# Changes to a nanobody against arsenate reductase

The target was arsenate reductase from Alteromonadaceae: MSALRLYHNPRCSKSRQTLALLEQNNITVTPILYLQTGLTESEVLRLKKKLGVTSLLSMMRPKEAEFAAQKLTKASDEAALLAGLLAAPKLLERPILETEDAAAIGRPPEQVLAIIDQG

The starting nanobody, numbered sequentially along its chain, was: QVQLQESGGGLVQAGDSLRLSCAASGRIDSYNLLGWFRQAPGKEREFVAASAKFNLYADSVKGRFTISRNNAKNTVYLQMNSLKPEDTAVYYCVALNFRGGSGYHSGNTDWYWGQGTQVTVSS

Co-folded model of the target and the binder:
């Protein structure tokens, strides 16, 4: 059985909607409460690869006040973006569904359905 | 790029059935997700059904609605049975295309929407 991981923020409506959608369709996921556990470098780089983004900026939330507080701009290099994201996990765009081979940001929530391999 | 044209909407009574069709201007088998959303007056658009690797449904329509497709005709269908007044909405056909990479994010995904077809279910 392939493990499905959902990077989840229970206070985010899109994150809750995505989890509900998956549960309604009998798709079991392991919620990753990344605001409580933090993020590791390996998790972030794995998600970057599976999402297919060329910059971490595409999986972050630059409008959050913490982005500027971490001294980040849209011109920051990848090392700075990574360090900022590890220091401030709230900068991660959410939710993110991760499968064995792929990842999808649930904005809109239904986008994650495109990577589901089992019904 | 793809043009989507819905048809089959109308006025029906509670308990009736309708079948919506969505004709695409190109091949539908190359899209990562095809589906239906709906929007009632004054409400946000909401998900109804999707045809990806599996058929997936909103909880409110499970057991009553069935999505299907005919790739040879480039057409997606929504069979709606046991209609209720709360199903009254404009129904939109959608297609999701992915431009490369291994995943889906705002920078590499395109959503295409039809113009919508009205379904009205009287009590």
């Amino acid at each position: 059985m392939s493990a499905l991981r959902l990077y989840h923020n229970p206070r985010c409506s899109k994150s809750r909607q995505t989890l509900a959608l998956l549960e309604q369709n009998n798709i079991t996921v392991t919620p990753i409460l990344y605001l409580q556990t933090g993020l590791t470098e390996s998790e972030v780089l794995r998600l970057k690869k599976k999402l297919g983004v060329t910059s971490l900026l595409s999986m972050m939330r630059p409008k959050e006040a913490e982005f500027a507080a971490q001294k980040l701009t849209k011109a920051s290099d990848e090392a700075a973006l990574l360090a900022g994201l590890l220091a401030a996990p709230k900068l991660l765009e959410r939710p993110i569904l991760e499968t064995e081979d792929a990842a999808a940001i649930g904005r809109p929530p239904e986008q994650v359905l495109a990577i589901i391999d089992q019904g | 790029q793809v043009q989507l044209q819905e048809s089959g909407g109308g006025l029906v009574q509670a308990g009736d059935s309708l079948r919506l069709s969505c004709a695409a201007s190109g091949r539908i088998d190359s899209y990562n997700l095809l589906g239906w959303f709906r929007q009632a007056p004054g409400k946000e658009r909401e998900f109804v059904a999707a045809s990806a690797k599996f058929n997936l449904y909103a909880d409110s329509v499970k057991g009553r609605f069935t999505i299907s497709r005919n790739n040879a005709k480039n057409t997606v269908y929504l069979q709606m049975n046991s209609l209720k007044p709360e199903d009254t909405a404009v129904y939109y056909c959608v297609a999701l295309n992915f431009r490369g990479g291994s995943g889906y994010h705002s920078g590499n995904t395109d959503w295409y929407w039809g113009q919508g077809t009205q379904v009205t279910v009287s009590s």

All structures and binding effects described here came from computation, not measurement.

1. The first change was L96F, in the binder's CDR3, where the leucine grazed target Q111 and A114. The variant was predicted to bind much more weakly and was dropped. No reliable pose emerged, so the cause was unclear; the ring may have lacked room in this arrangement of the loop.

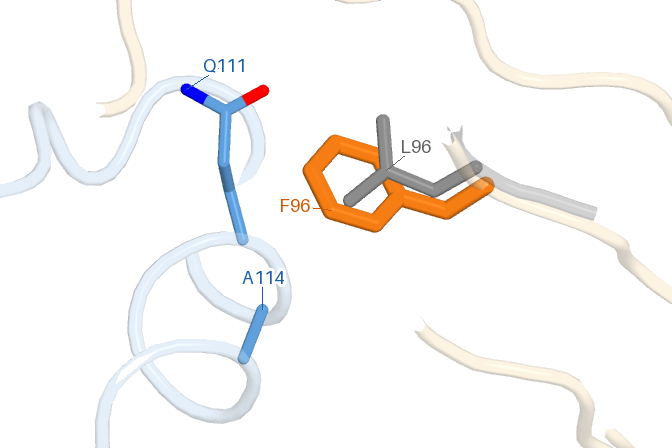
L96F near target Q111 and A114, with the old side chain gray, the new one orange and target residues blue, as in all close-ups. In every panel, a dashed line is a polar contact in that particular model; the description keeps to bonds found in a majority of the models.

2. S102G+W111A altered both sides of CDR3. Binder S102 hydrogen-bonded to the backbone of target K49 and K50, while W111 lay against target P108 and Q111 and hydrogen-bonded to the latter. The pair was computed to be strongly unfavorable and was discarded. The complex could not be modelled with confidence, and either truncation might have been responsible.

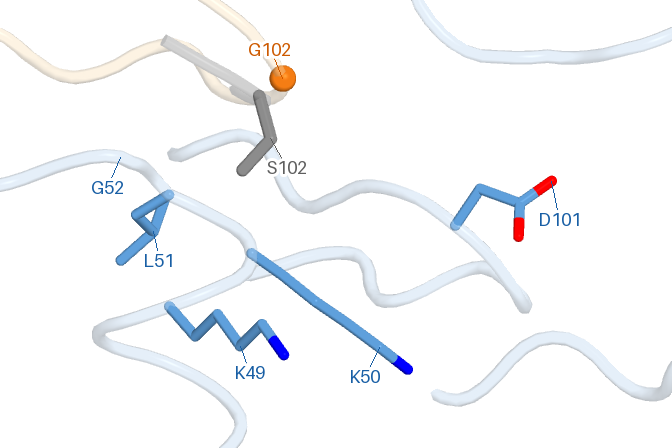
S102G with target K49, K50, L51 and G52.

3. G103W replaced a CDR3 glycine whose backbone hydrogen-bonded to that of target K50. The predicted effect was strongly negative, so the glycine stayed. There was no dependable pose, but a bulky indole plausibly did not fit where the two backbones ran so close.

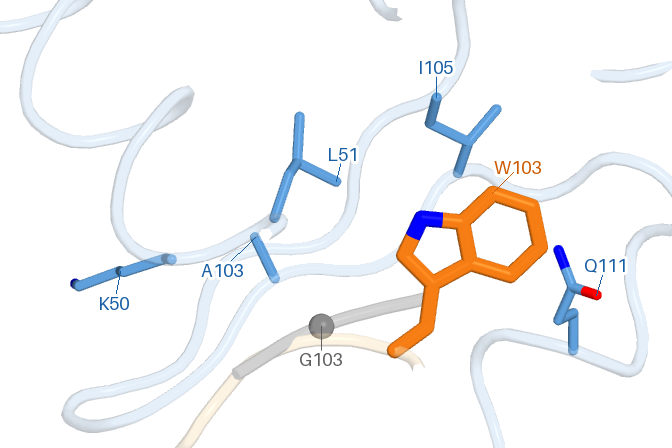
G103W with target K50, L51, A103 and I105.

4. W111F, on its own, changed the tryptophan resting on target P108 and Q111. Predicted binding was about the same, and the change was not adopted. The phenylalanine touched P108 and E110 without the hydrogen bond to Q111, suggesting that this bond was dispensable, although small contact gains elsewhere may have compensated.

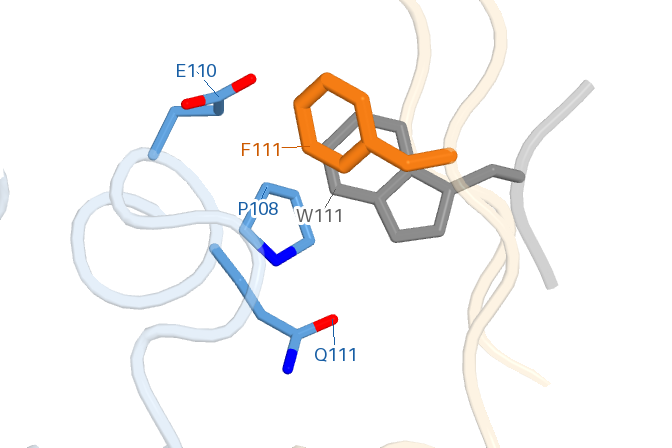
W111F with target P108, E110 and Q111.

5. D59V+W111Y paired another aromatic at that position with a change to CDR2's D59, which touched target Q24. This variant was predicted to bind far worse and was set aside. It gave no trustworthy pose. Since phenylalanine had been tolerated at 111, the valine and the tyrosine's hydroxyl were both suspects.

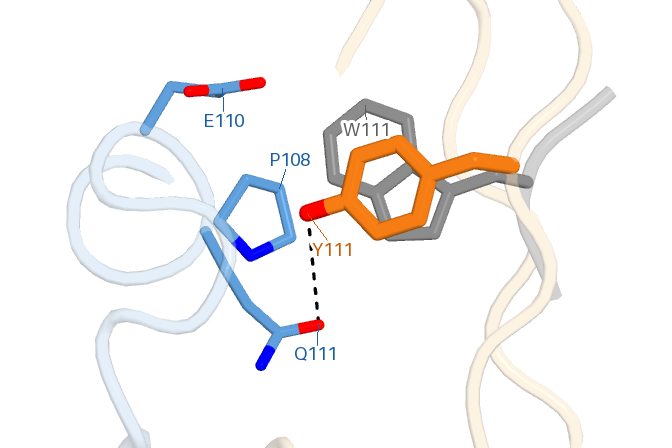
W111Y with target P108, E110 and Q111.

6. K53R+F54L lay in CDR2. Binder K53 formed a salt bridge with target D117, and F54 covered the target's tail from I116 to G119. The variant was predicted to bind much more tightly and became the working design. R53 kept the salt bridge, added packing on I115 and I116, and hydrogen-bonded to the backbone of A114; L54 still covered I116 through Q118. Arginine's reach and broad hydrogen-bonding group may have helped, but neither change was tested alone.

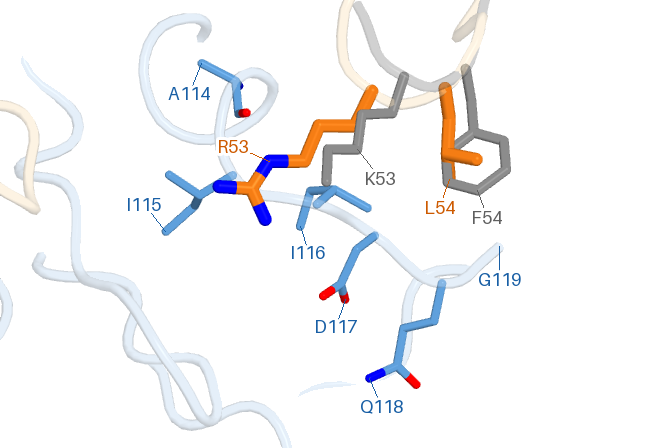
K53R+F54L with the target stretch from A114 to G119.

7. R53M+Y57L changed that arginine, with its salt bridge to target D117, and a CDR2 tyrosine whose backbone hydrogen-bonded to target N25. The computed result was highly unfavorable, and both were rejected. No convincing pose was found. Methionine cannot form a salt bridge, a likely cost, though losing the tyrosine ring could also have mattered.

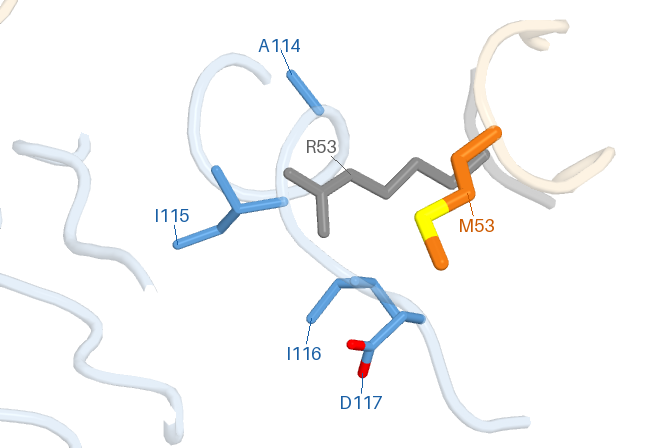
R53M, laid onto the working design's pose, with target A114 through D117.

8. H105F+W111M returned to CDR3. Binder H105 packed against target V53 and I105, and W111 against P108, E110 and Q111. Predicted binding was far weaker, leaving the working design as it was. Without a credible pose, the cost of a larger ring at 105 could not be separated from that of losing the ring at 111.

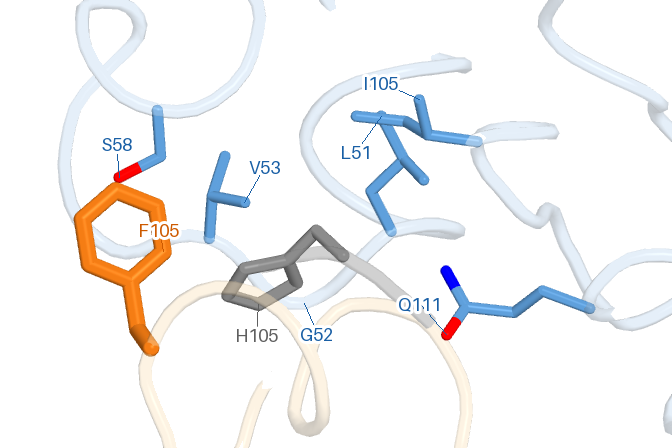
H105F, laid onto the working design's pose, with target V53, S58 and I105.

9. H105S+S106G shrank the same histidine, on target V53 and I105, and its neighbor, which had no lasting target contact. The predicted effect was positive, and the pair was carried forward. Neither new residue made much contact, but the pose shifted. Binder S102 and G103 lost their hydrogen bonds around target K50, while binder L33 gained contact with A114, and F98 with A114 and I115. A trimmer, more flexible loop may have let these hydrophobic residues settle onto the target helix.

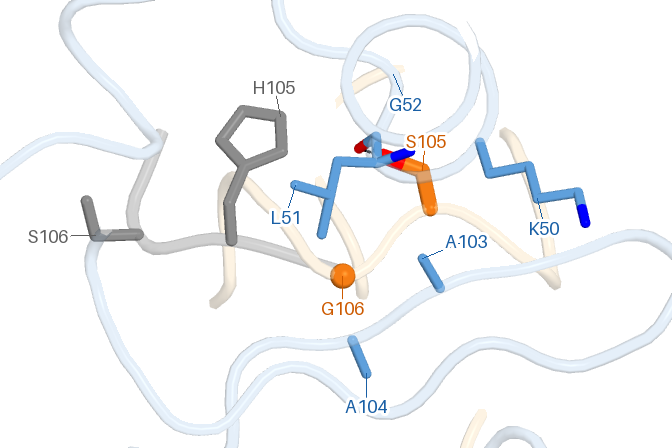
H105S+S106G, with the old binder laid onto the new pose, near target K50, L51, A103 and A104.

10. L33I+F98H probed those two residues. L33, in CDR1, sat on target L113 and A114, and F98, in CDR3, on Q111, A114 and I115. The variant was predicted to bind worse and was not kept. The pose moved again: I33 retained its contacts and reached Q111, but H98 had no stable partner. The more polar histidine probably suited this hydrophobic patch less well, though the isoleucine could have contributed.

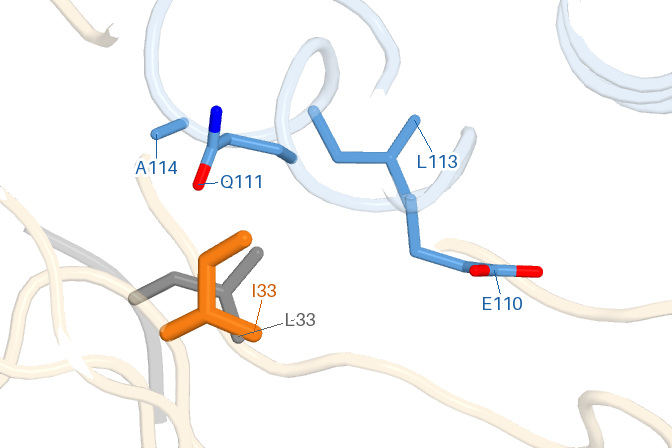
L33I with target E110, Q111, L113 and A114.

11. T109G removed a CDR3 side chain that leaned on target Q111. It was computed to be favorable and joined the working design. The glycine only brushed Q111, so contacts did not explain the gain; extra backbone freedom was one possibility.

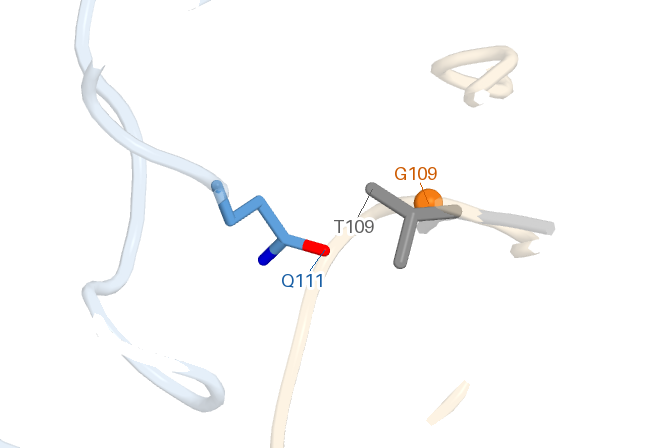
T109G beside target Q111.

12. L33V+L96I exchanged the binder leucine on target L113 and A114 and the one on target Q111. The variant was predicted to bind much worse, and both leucines remained. Its placement was uncertain. Valine and isoleucine branch close to the backbone, which may have disturbed the fit at either site.

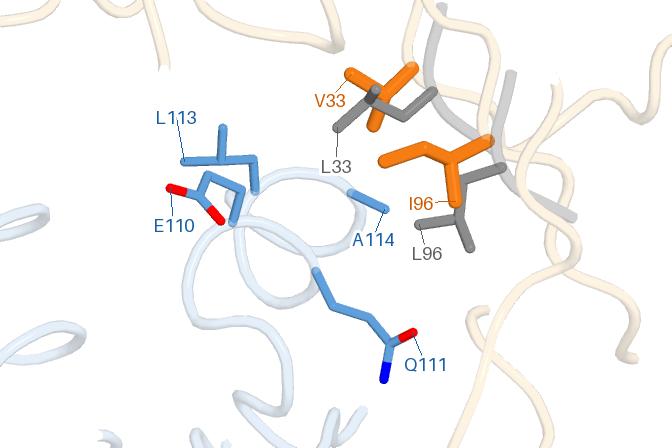
L33V+L96I with target E110, Q111, L113 and A114.

13. L56F enlarged a CDR2 residue lying against target N25 and L113. The variant was predicted to bind more tightly and became the working design. The ring kept both contacts and extended to I27 and I116, apparently filling a largely hydrophobic space more completely. That seemed to outweigh a lost salt bridge between binder R53 and target D101.

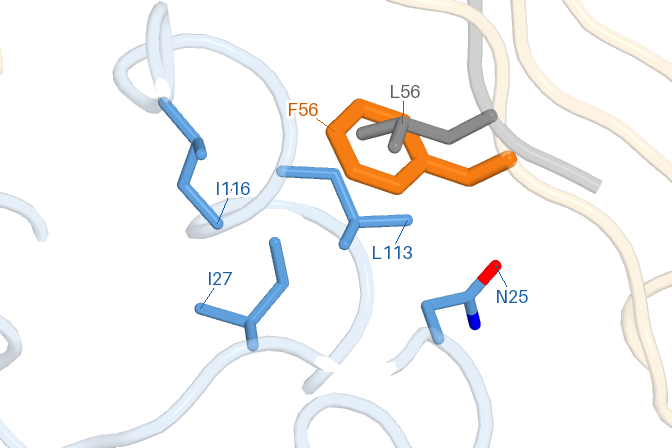
L56F with target N25, I27, L113 and I116.

14. G103S revisited the CDR3 glycine, which by now had no persistent target contact. The predicted effect was neutral, and the glycine was retained. Serine found no partner either, consistent with this part of the loop having left the interface.

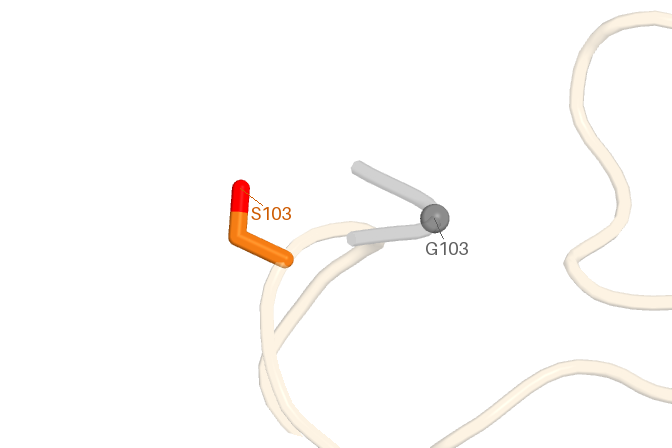
G103S, with the old binder laid onto the new pose and no target residue close enough to draw.

15. A50P+L54V changed CDR2's A50, which grazed target L113, and L54, which covered target I116 through Q118. The pair was computed to be unfavorable and was dropped. P50 packed against L113, but V54 reached only Q118. Binder L33 and F47 lost L113, and Y57 lost its hydrogen bond to N25, although R53 regained target D101. Valine may have been too short, or proline may have distorted the backbone.

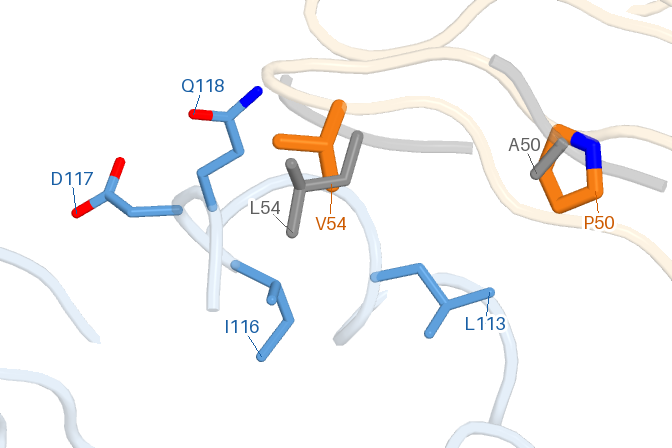
A50P+L54V with target L113, I116, D117 and Q118.

16. Y104E+N108R put charges into CDR3. Binder Y104 no longer held the target, and N108 lightly touched target S58, I105 and Q111. Predicted binding was essentially unchanged, so neither was adopted. E104 barely met the target, while R108 formed a salt bridge with E93, hydrogen-bonded to the backbone of S58 and packed on I105. The cost of stripping water from charged groups may have offset these gains.

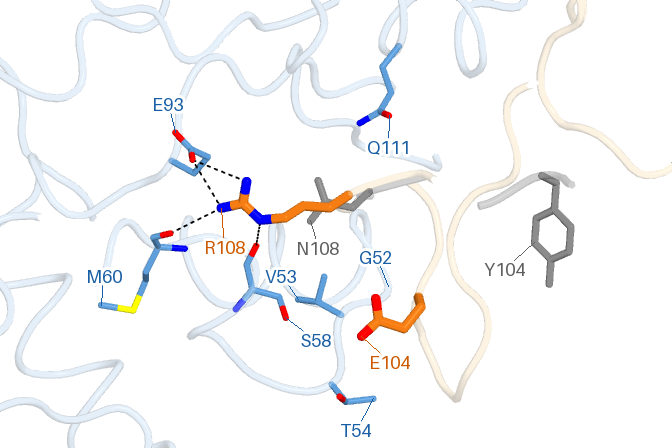
Y104E+N108R with target T54, S58 and E93.

17. F98Y added a hydroxyl to the binder ring lying on target A104, Q111, A114 and I115. The variant was predicted to bind about equally well and was not carried forward. The tyrosine hydrogen-bonded to the backbone of A103, but both it and binder L33 lost contact with A114, apparently an even trade.

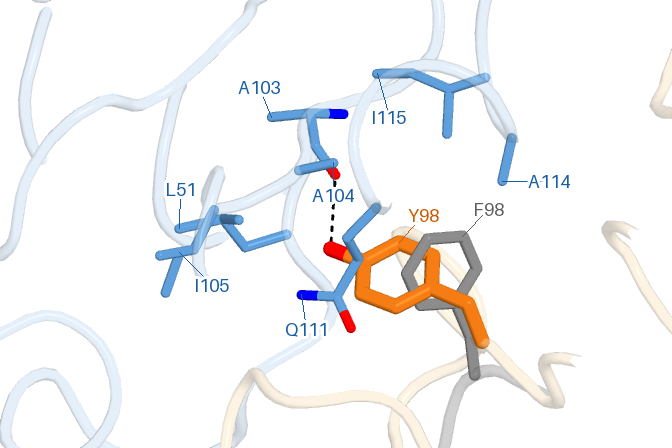
F98Y with target A103, A104, Q111, A114 and I115.

18. L96F was tried again, with the leucine now packed against target Q111. The computed effect was negligible, and the leucine stayed. F96 touched Q111 and A114, while binder F98 and G109 lost their contacts with Q111. The ring that had been so costly in the starting prediction was tolerated here, perhaps because CDR3 had rearranged.

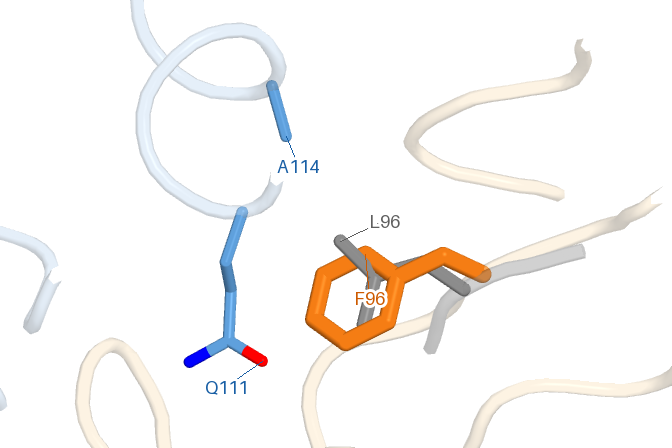
L96F with target Q111 and A114.

The best design overall came from variant 13 and carried K53R+F54L+L56F+H105S+S106G+T109G. It had a confidently modelled interface and was predicted to bind far better than the start.

Its sequence was: QVQLQESGGGLVQAGDSLRLSCAASGRIDSYNLLGWFRQAPGKEREFVAASARLNFYADSVKGRFTISRNNAKNTVYLQMNSLKPEDTAVYYCVALNFRGGSGYSGGNGDWYWGQGTQVTVSS

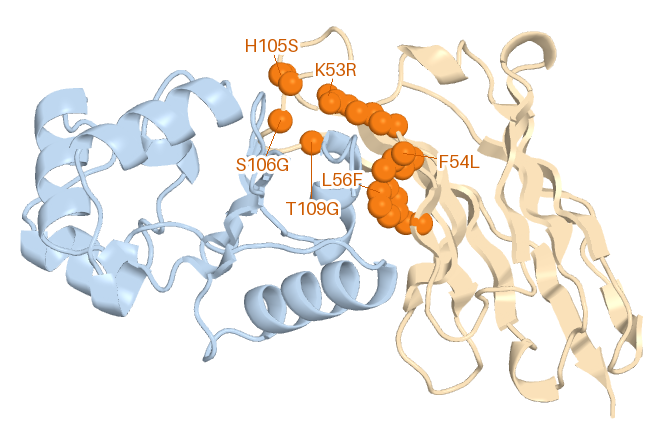
The final complex, with the target pale blue, the binder pale orange and side chains that differ from the start as orange spheres.

For this target, the predictions favored hydrophobic coverage of the helix running from E110 to I115. Binder L33, F37, F47, L96, F98 and W111 supplied it, with phenylalanine or tyrosine suiting position 98 and tryptophan or phenylalanine suiting 111. In CDR2, they favored phenylalanine at 56, between target I27, L113 and I116, and arginine at 53 together with leucine at 54, against D117 and the tail. Binder Y57, D59 and K62 held the polar edge at target Q24 and N25. In CDR3, small residues were preferred at 105, 106 and 109, and the backbones of G107 and G109 hydrogen-bonded to target Q111 in the final model.

The predictions argued against tryptophan at binder position 103 while that loop hugged the target. They also disfavored pairs of changes that removed the charge at 53, removed the ring at 111, shortened L54, put histidine at 98 or put valine or isoleucine at 33, though no single change could be blamed in those pairs. Extra polar contacts from 98 or 108 brought no predicted gain.